Side-chain replacements in a minibinder directed at UDP-glucose 4-epimerase

The target is UDP-glucose 4-epimerase from Cupriavidus sp. USMAA2-4, possibly a single domain of it: MLGCLHNREASMANITLTTYRGIQVILEQKPGEDFCTGWIRYRDSRNGHPVSKPIQNDNGSSHFMSADDVVAAGRTLINTLFPAPE

The starting design is a 94-residue minibinder: DDEMVKFAQKQIKKLRKEAKKESKDKALINFSVMQLRRSALKIYNRKMAEIKKSGGKKKATKKIRKEFKKEVRKAYRKELRNFRRVVAVQKADQ

The site spans the target's N-terminal segment, strands bearing Ile15 to Tyr20, Leu27 and Gln29, a loop containing Glu33 and Asp34, and a helix presenting Ala67, Asp68, Val71 and Arg75. The binder's first helix lies against the N-terminal segment, its second runs from there across the strands and loop, and its third meets the target helix and the strand around Thr18.

All structures here are computed, and every effect on binding is a prediction drawn from them rather than a measurement. Each mutant is made from, and compared with, the best design so far, called the parent.

1. The replacement p.Asn82Tyr alters the binder's third helix, where asparagine only grazes target Ser66 and Asp68. The mutant scores far below the parent, and no reliable bound arrangement emerges. An aromatic ring may be too bulky so close to the start of the target helix.

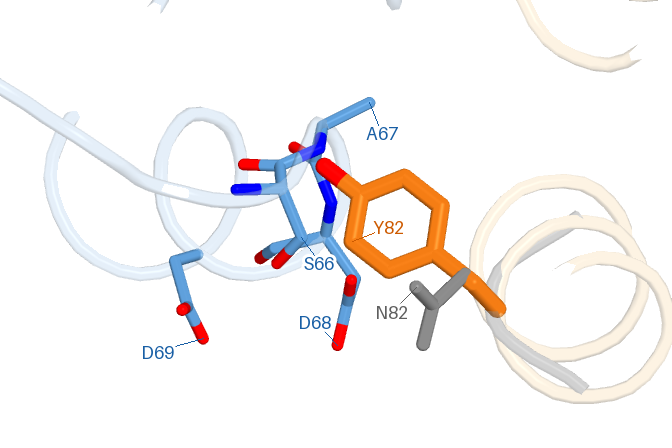
View of p.Asn82Tyr overlaid on the parent's pose near target Ser66 and Asp68, with the old side chain gray, the new one orange and target residues blue. These views use one predicted model apiece and draw its polar contacts as dashes; some don't hold up in repeat predictions, and the text doesn't count them.

2. Arg37, in the binder's second helix, hydrogen-bonds to the backbone of target Cys4 and rests against Leu5. With p.Arg37His there is a large predicted loss, and the binder's placement becomes uncertain. Histidine, shorter and mostly uncharged, plausibly cannot reach the backbone as arginine does.

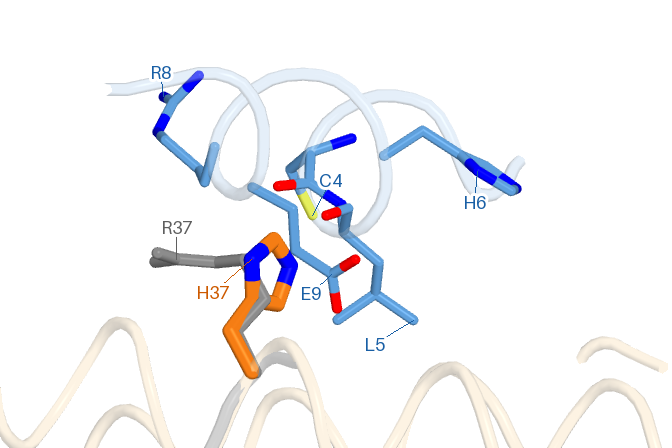
The p.Arg37His side chain, superimposed on the parent's pose beside target Cys4, Leu5 and His6.

3. The same contacts with target Cys4 and Leu5 are at stake in p.Arg37Asn. This mutant is far inferior by the score and also lacks a dependable pose. Asparagine can donate hydrogen bonds, so the two results together suggest that the position needs length or positive charge beyond simple polarity.

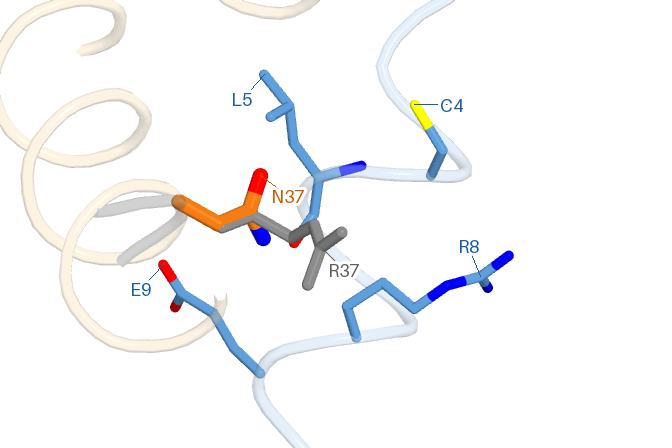
The p.Arg37Asn side chain near target Cys4 and Leu5, set in the parent's pose.

4. This mutant combines p.Gln35Arg, in the second helix, with p.Glu79Gln, in the third. Binder Gln35 just brushes target Gln29, and Glu79 has no lasting contact. The pair scores above the parent and is carried forward. Arg35 hydrogen-bonds to target Gln29 and to the backbone of Asp34 and Met65, while Gln79 stays out of contact. Binder Met34 now packs against Gln29, and binder Arg38 gives up its bond to that residue. Arginine's reach and multiple donors offer a likely explanation, although neither replacement is tested alone.

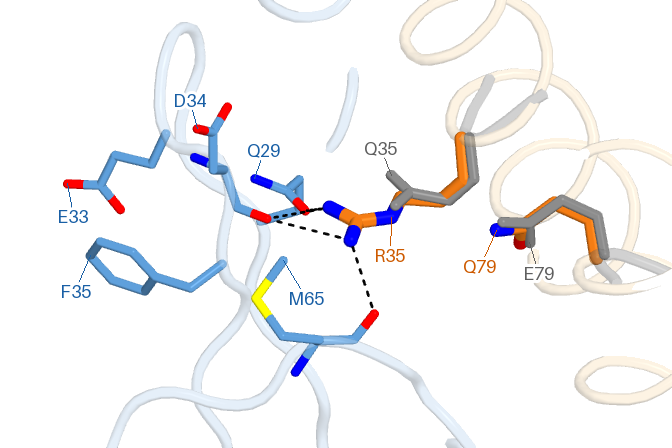
The p.Gln35Arg and p.Glu79Gln mutant, with target Gln29, Asp34 and Met65.

5. Near the binder's C-terminus, p.Asp93Asn neutralizes a residue that hydrogen-bonds to target Thr18, lies against Tyr20 and forms a salt bridge with Arg75. The predicted loss is large, leaving no trustworthy model of the complex. Since the side chain hardly changes size, the missing negative charge is the probable cause.

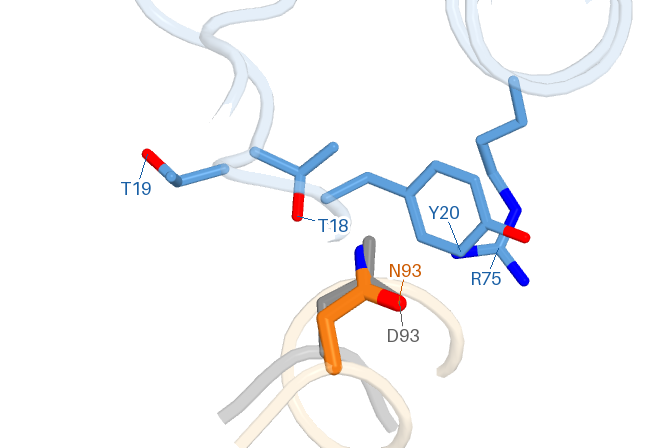
The p.Asp93Asn replacement laid onto the parent's pose, among target Thr18, Tyr20 and Arg75.

6. Two second-helix residues change in p.Ala27Gly and p.Tyr44Arg; the alanine contacts target Ile15, and the tyrosine covers Leu2 and Leu5. The mutant falls far below the parent in score, with its position on the target unresolved. Glycine can destabilize a helix, and arginine is a poorer partner for leucines than an aromatic ring, so either could be responsible.

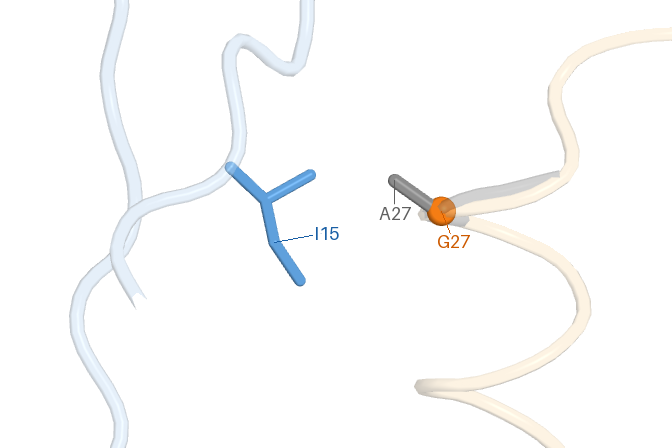
The p.Ala27Gly replacement next to target Ile15, overlaid on the parent's pose.

7. In the first helix, p.Ala8Val enlarges a residue that only skims target Leu5. It comes with p.Arg85Gln, at a third-helix residue that packs and forms a salt bridge with target Asp68. By the score the mutant is much inferior, and it settles into no convincing pose. Glutamine cannot supply the ion pair, a plausible cause, but valine's contribution is unknown.

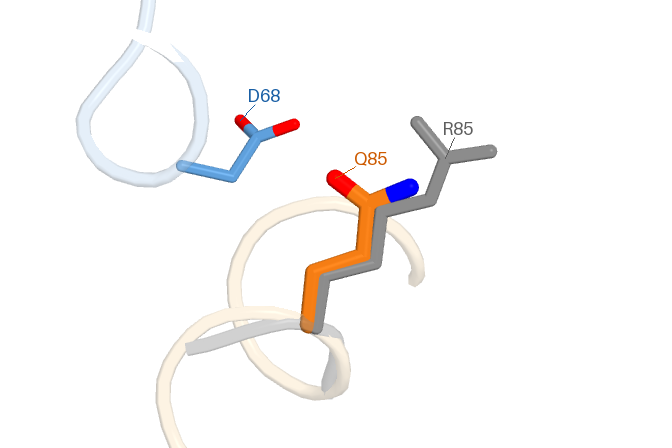
The p.Arg85Gln replacement opposite target Asp68, placed in the parent's pose.

8. The replacement p.Gln9Glu puts a charge on a first-helix residue lying against target Cys4. The score is essentially unchanged, and the parent is kept. Glutamate preserves the contact, presumably because its shape is similar. Binder Met34 and Arg37 lose their packing on target Asn7 and Leu5, and binder Arg38 its salt bridge with Asp34, at no evident net cost.

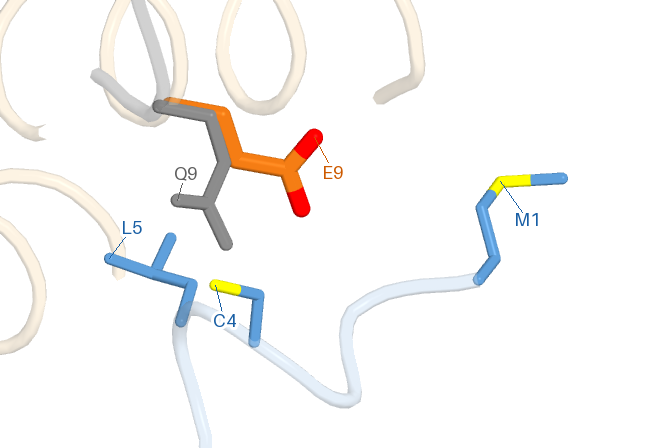
View of p.Gln9Glu with target Met1, Cys4 and Leu5.

9. Aromatic rings enter the second helix through p.Leu28Phe and p.Arg35Tyr. Binder Leu28 lightly touches target Ile15 and Leu17, while Arg35 bonds to Gln29 and the backbone of Asp34 and Met65. A large predicted loss follows, with no reliable docking. Tyrosine is unlikely to reproduce arginine's hydrogen bonds, though crowding by phenylalanine could also contribute.

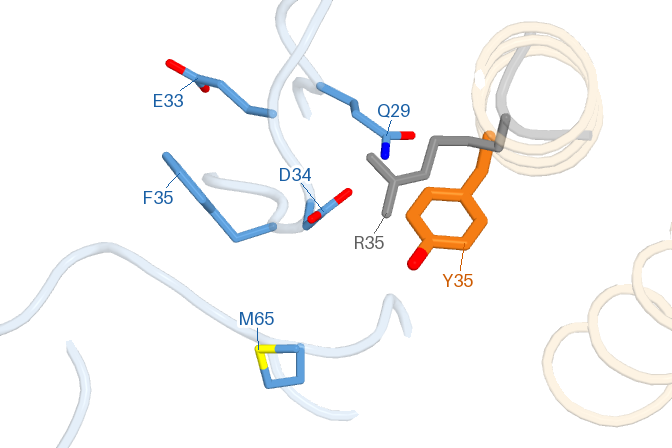
View of p.Arg35Tyr with target Gln29, Asp34 and Met65.

10. Binder Val86 sits against Ala67, Asp68 and Val71 of the target helix, and p.Val86Ile extends it by one carbon. The mutant scores far below the parent. Isoleucine keeps all three partners, but binder Asn82 loses its contact with Asp68, and binder Val89 its contact with Arg75. The extra bulk may push the two helices slightly apart.

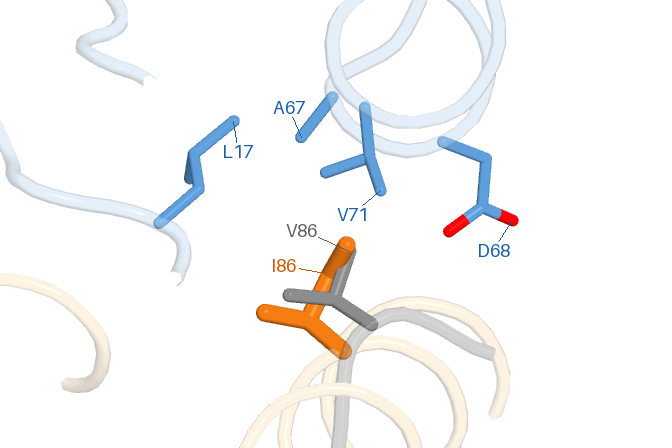
The p.Val86Ile replacement among target Leu17, Ala67, Asp68 and Val71.

11. The replacement p.Asn82Ser shortens a binder residue that, in the current parent, packs against target Asp68. The mutant is superior by the score and becomes the parent. Serine donates a hydrogen bond to Asp68. Taken with the tyrosine result, this suggests a tight space that suits a small polar side chain.

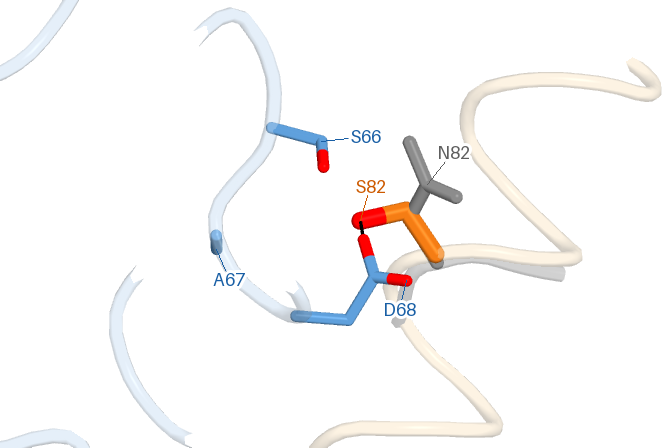
View of p.Asn82Ser with target Ser66, Ala67 and Asp68.

12. Binder Ala27, now only marginally in contact with target Ile15, is altered by p.Ala27Asp. The mutant scores level with the parent, which is retained. Aspartate packs against Ile15, binder Gln90 gains contact with target Leu17, and binder Arg38 loses contact with Glu9. The position is probably exposed enough to tolerate a charge.

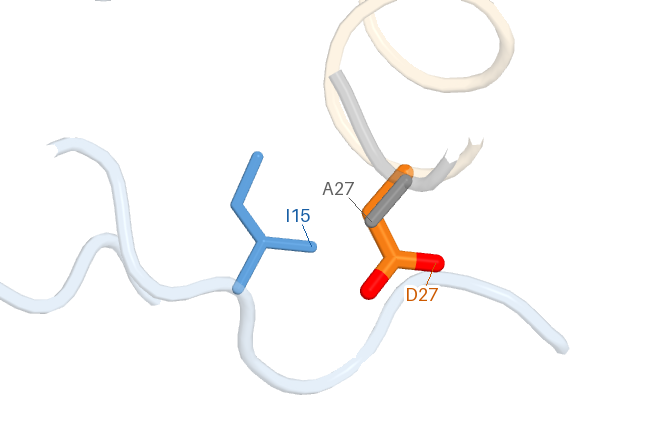
The p.Ala27Asp replacement beside target Ile15.

13. In the third helix, p.Thr61Val exchanges a hydroxyl for a methyl group at a residue with no persistent target contact. Neither gain nor loss is predicted, so the parent stands. Valine also stays clear of the target, as expected for a change of similar shape away from the interface.

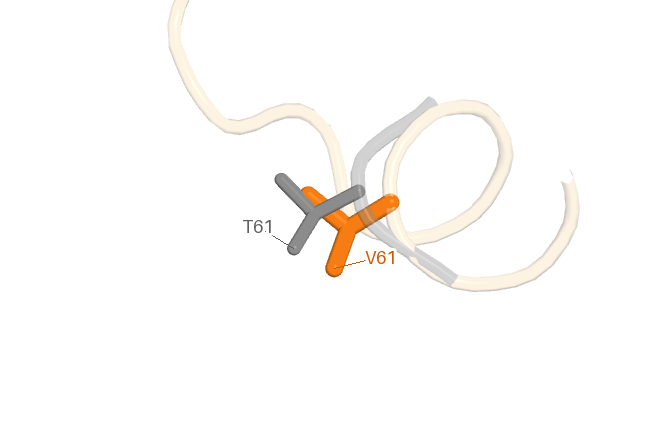
View of p.Thr61Val, with no target residue near enough to be drawn.

14. The next mutant pairs p.Ser32Tyr, at a second-helix residue without steady contact, with p.Val89Ile, at a third-helix residue nestled against target Thr18, Val71 and Arg75. It is inferior by the score. Tyr32 grazes target Ala67 and Asp68, Ile89 keeps valine's partners, and binder Gln90 adds packing on Leu17 and Thr18. These contacts do not explain the loss, which cannot be assigned to either replacement.

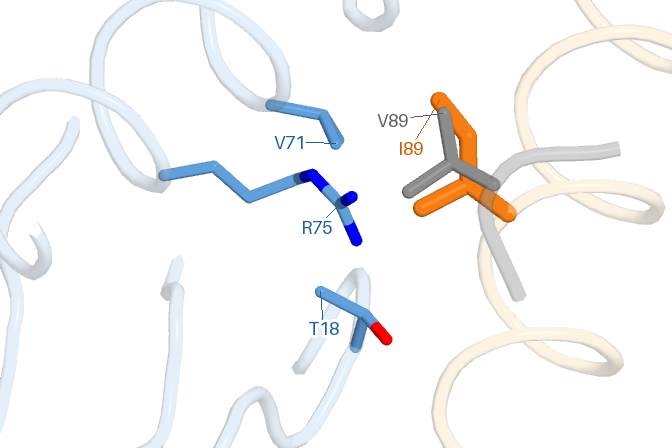
The p.Val89Ile replacement with target Thr18, Val71 and Arg75.

15. Here p.Leu36Phe changes a second-helix residue lacking regular target contact, and p.Asp93Glu lengthens the acid that engages target Thr18, Tyr20 and Arg75. The result is a large predicted loss. Phe36 remains out of contact, and Glu93 keeps Tyr20 and the salt bridge but not the hydrogen bond to Thr18. Binder Val89 loses target Arg75, while binder Val86 gains Val71. Aspartate's length may matter as well as its charge, although an effect of phenylalanine cannot be excluded.

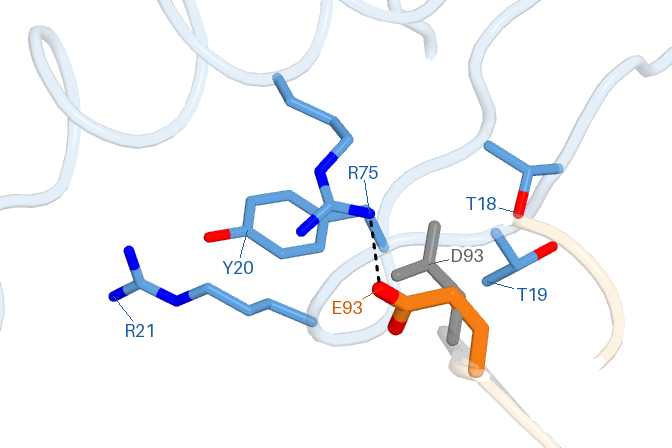
The p.Asp93Glu replacement with target Thr18, Tyr20 and Arg75.

16. The replacement p.Val86Ile recurs in the Ser82 parent, where the valine touches target Leu17, Ala67 and Asp68. Again the mutant scores below its parent, though less severely. Isoleucine retains only Ala67, supporting the inference that the larger side chain fits this space poorly.

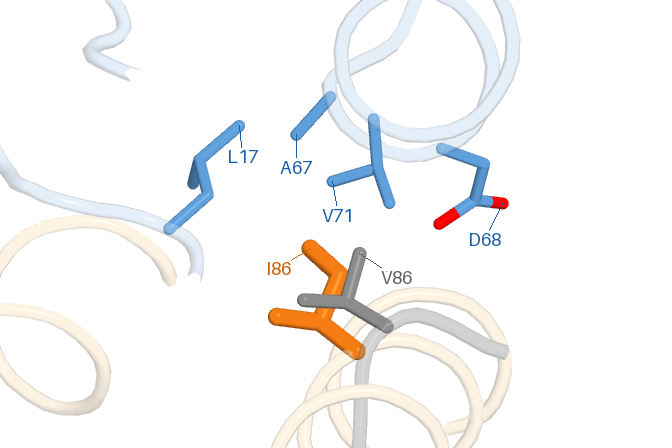
View of p.Val86Ile in the Ser82 background, with target Leu17, Ala67, Asp68 and Val71.

17. Binder Gln90 hydrogen-bonds to the backbone of target Leu17, and p.Gln90Arg substitutes a longer, charged donor. The score barely moves, and the parent is kept. Arginine bonds to the backbone of Thr16 and Leu17 and packs on Leu17 and Thr18. Binder Phe31 gains contact with target Cys36, and binder Arg37 a bond to the Cys4 backbone, while binder Arg38 loses Glu9. Either donor seems adequate at this strand, and the added contacts bring no predicted benefit.

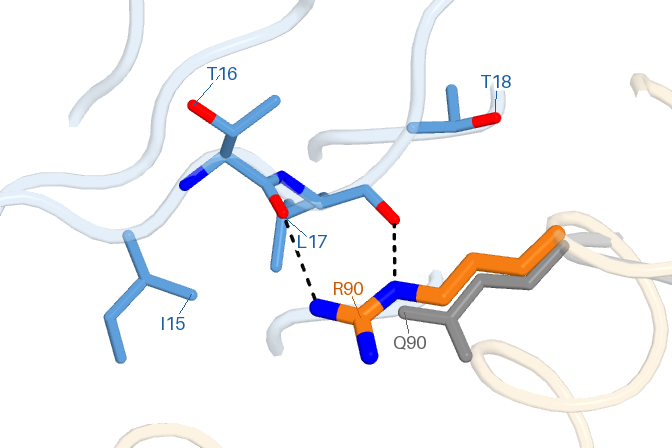
The p.Gln90Arg replacement along target Ile15, Thr16, Leu17 and Thr18.

18. The replacement p.Gln9Glu is made in the present parent, whose Gln9 has no steady contact with the target. The two designs score about equally, and the parent stays. Glutamate packs against target Cys4, a contact that apparently contributes little.

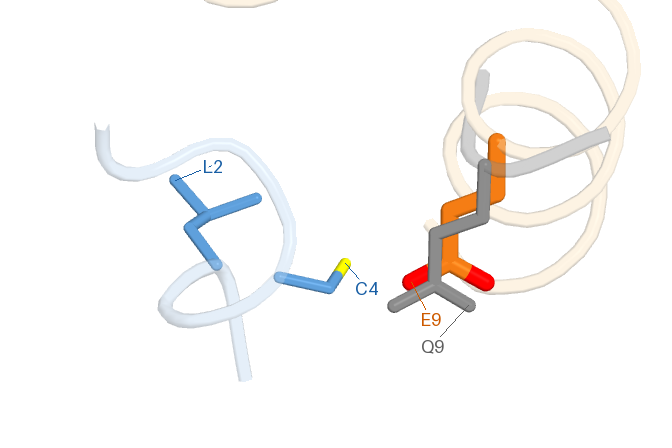
View of p.Gln9Glu with target Leu2 and Cys4.

19. This mutant joins p.Val86Ile and p.Gln90Arg, replacing the valine against target Leu17, Ala67 and Asp68 and the glutamine bonded to the Leu17 backbone. It shows a predicted loss. Ile86 touches only Ala67, while Arg90 repeats its contacts with Thr16, Leu17 and Thr18. Binder Arg38 loses its salt bridge to target Asp34, and binder Val89 its packing on Arg75. The single mutants point to isoleucine as the likely cause.

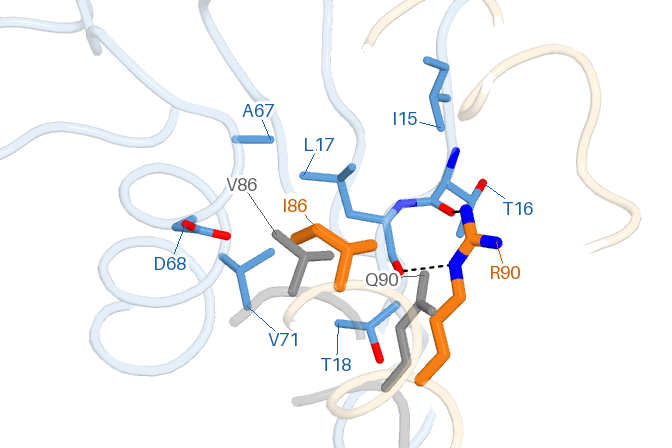
The p.Val86Ile and p.Gln90Arg replacements, with target Thr16 to Thr18, Ala67, Asp68 and Val71.

The best design overall is mutant 11, which carries p.Gln35Arg, p.Glu79Gln and p.Asn82Ser. It scores far above the starting design, and its interface is modeled with confidence.

Its sequence is: DDEMVKFAQKQIKKLRKEAKKESKDKALINFSVMRLRRSALKIYNRKMAEIKKSGGKKKATKKIRKEFKKEVRKAYRKQLRSFRRVVAVQKADQ

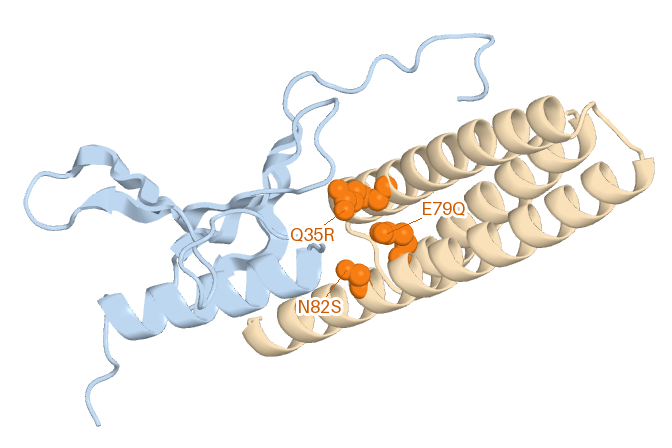
The whole final complex, with the target pale blue, the binder pale orange and side chains that differ from the start as orange spheres.

Against this target, the predictions favor a closely fitted third helix. They prefer a small hydrogen-bond donor at binder position 82 and, less certainly, arginine at 85, both directed at target Asp68. Valine suits position 86 and perhaps 89, a long donor at 90 meets the Leu17 backbone, and aspartate at 93 links Thr18, Tyr20 and Arg75.

On the second helix, the models favor Arg35 reaching target Gln29 and the Asp34 and Met65 backbone, although that evidence comes from paired replacements. Arginine is also preferred at binder position 37, even though its contacts are not steady in the final model. Binder Phe31 covers target Ile15, Leu27 and Gln29, Met34 lies against Glu9 and Gln29, and Arg38 and Lys42 pair with Asp34, but none of these four is varied.

Binder positions 9 and 61 tolerate the replacements tried, and 27 accepts aspartate. The predictions argue against added bulk at 82 or 86, shorter side chains at 37, and removing the charge, or possibly changing the length, at 93.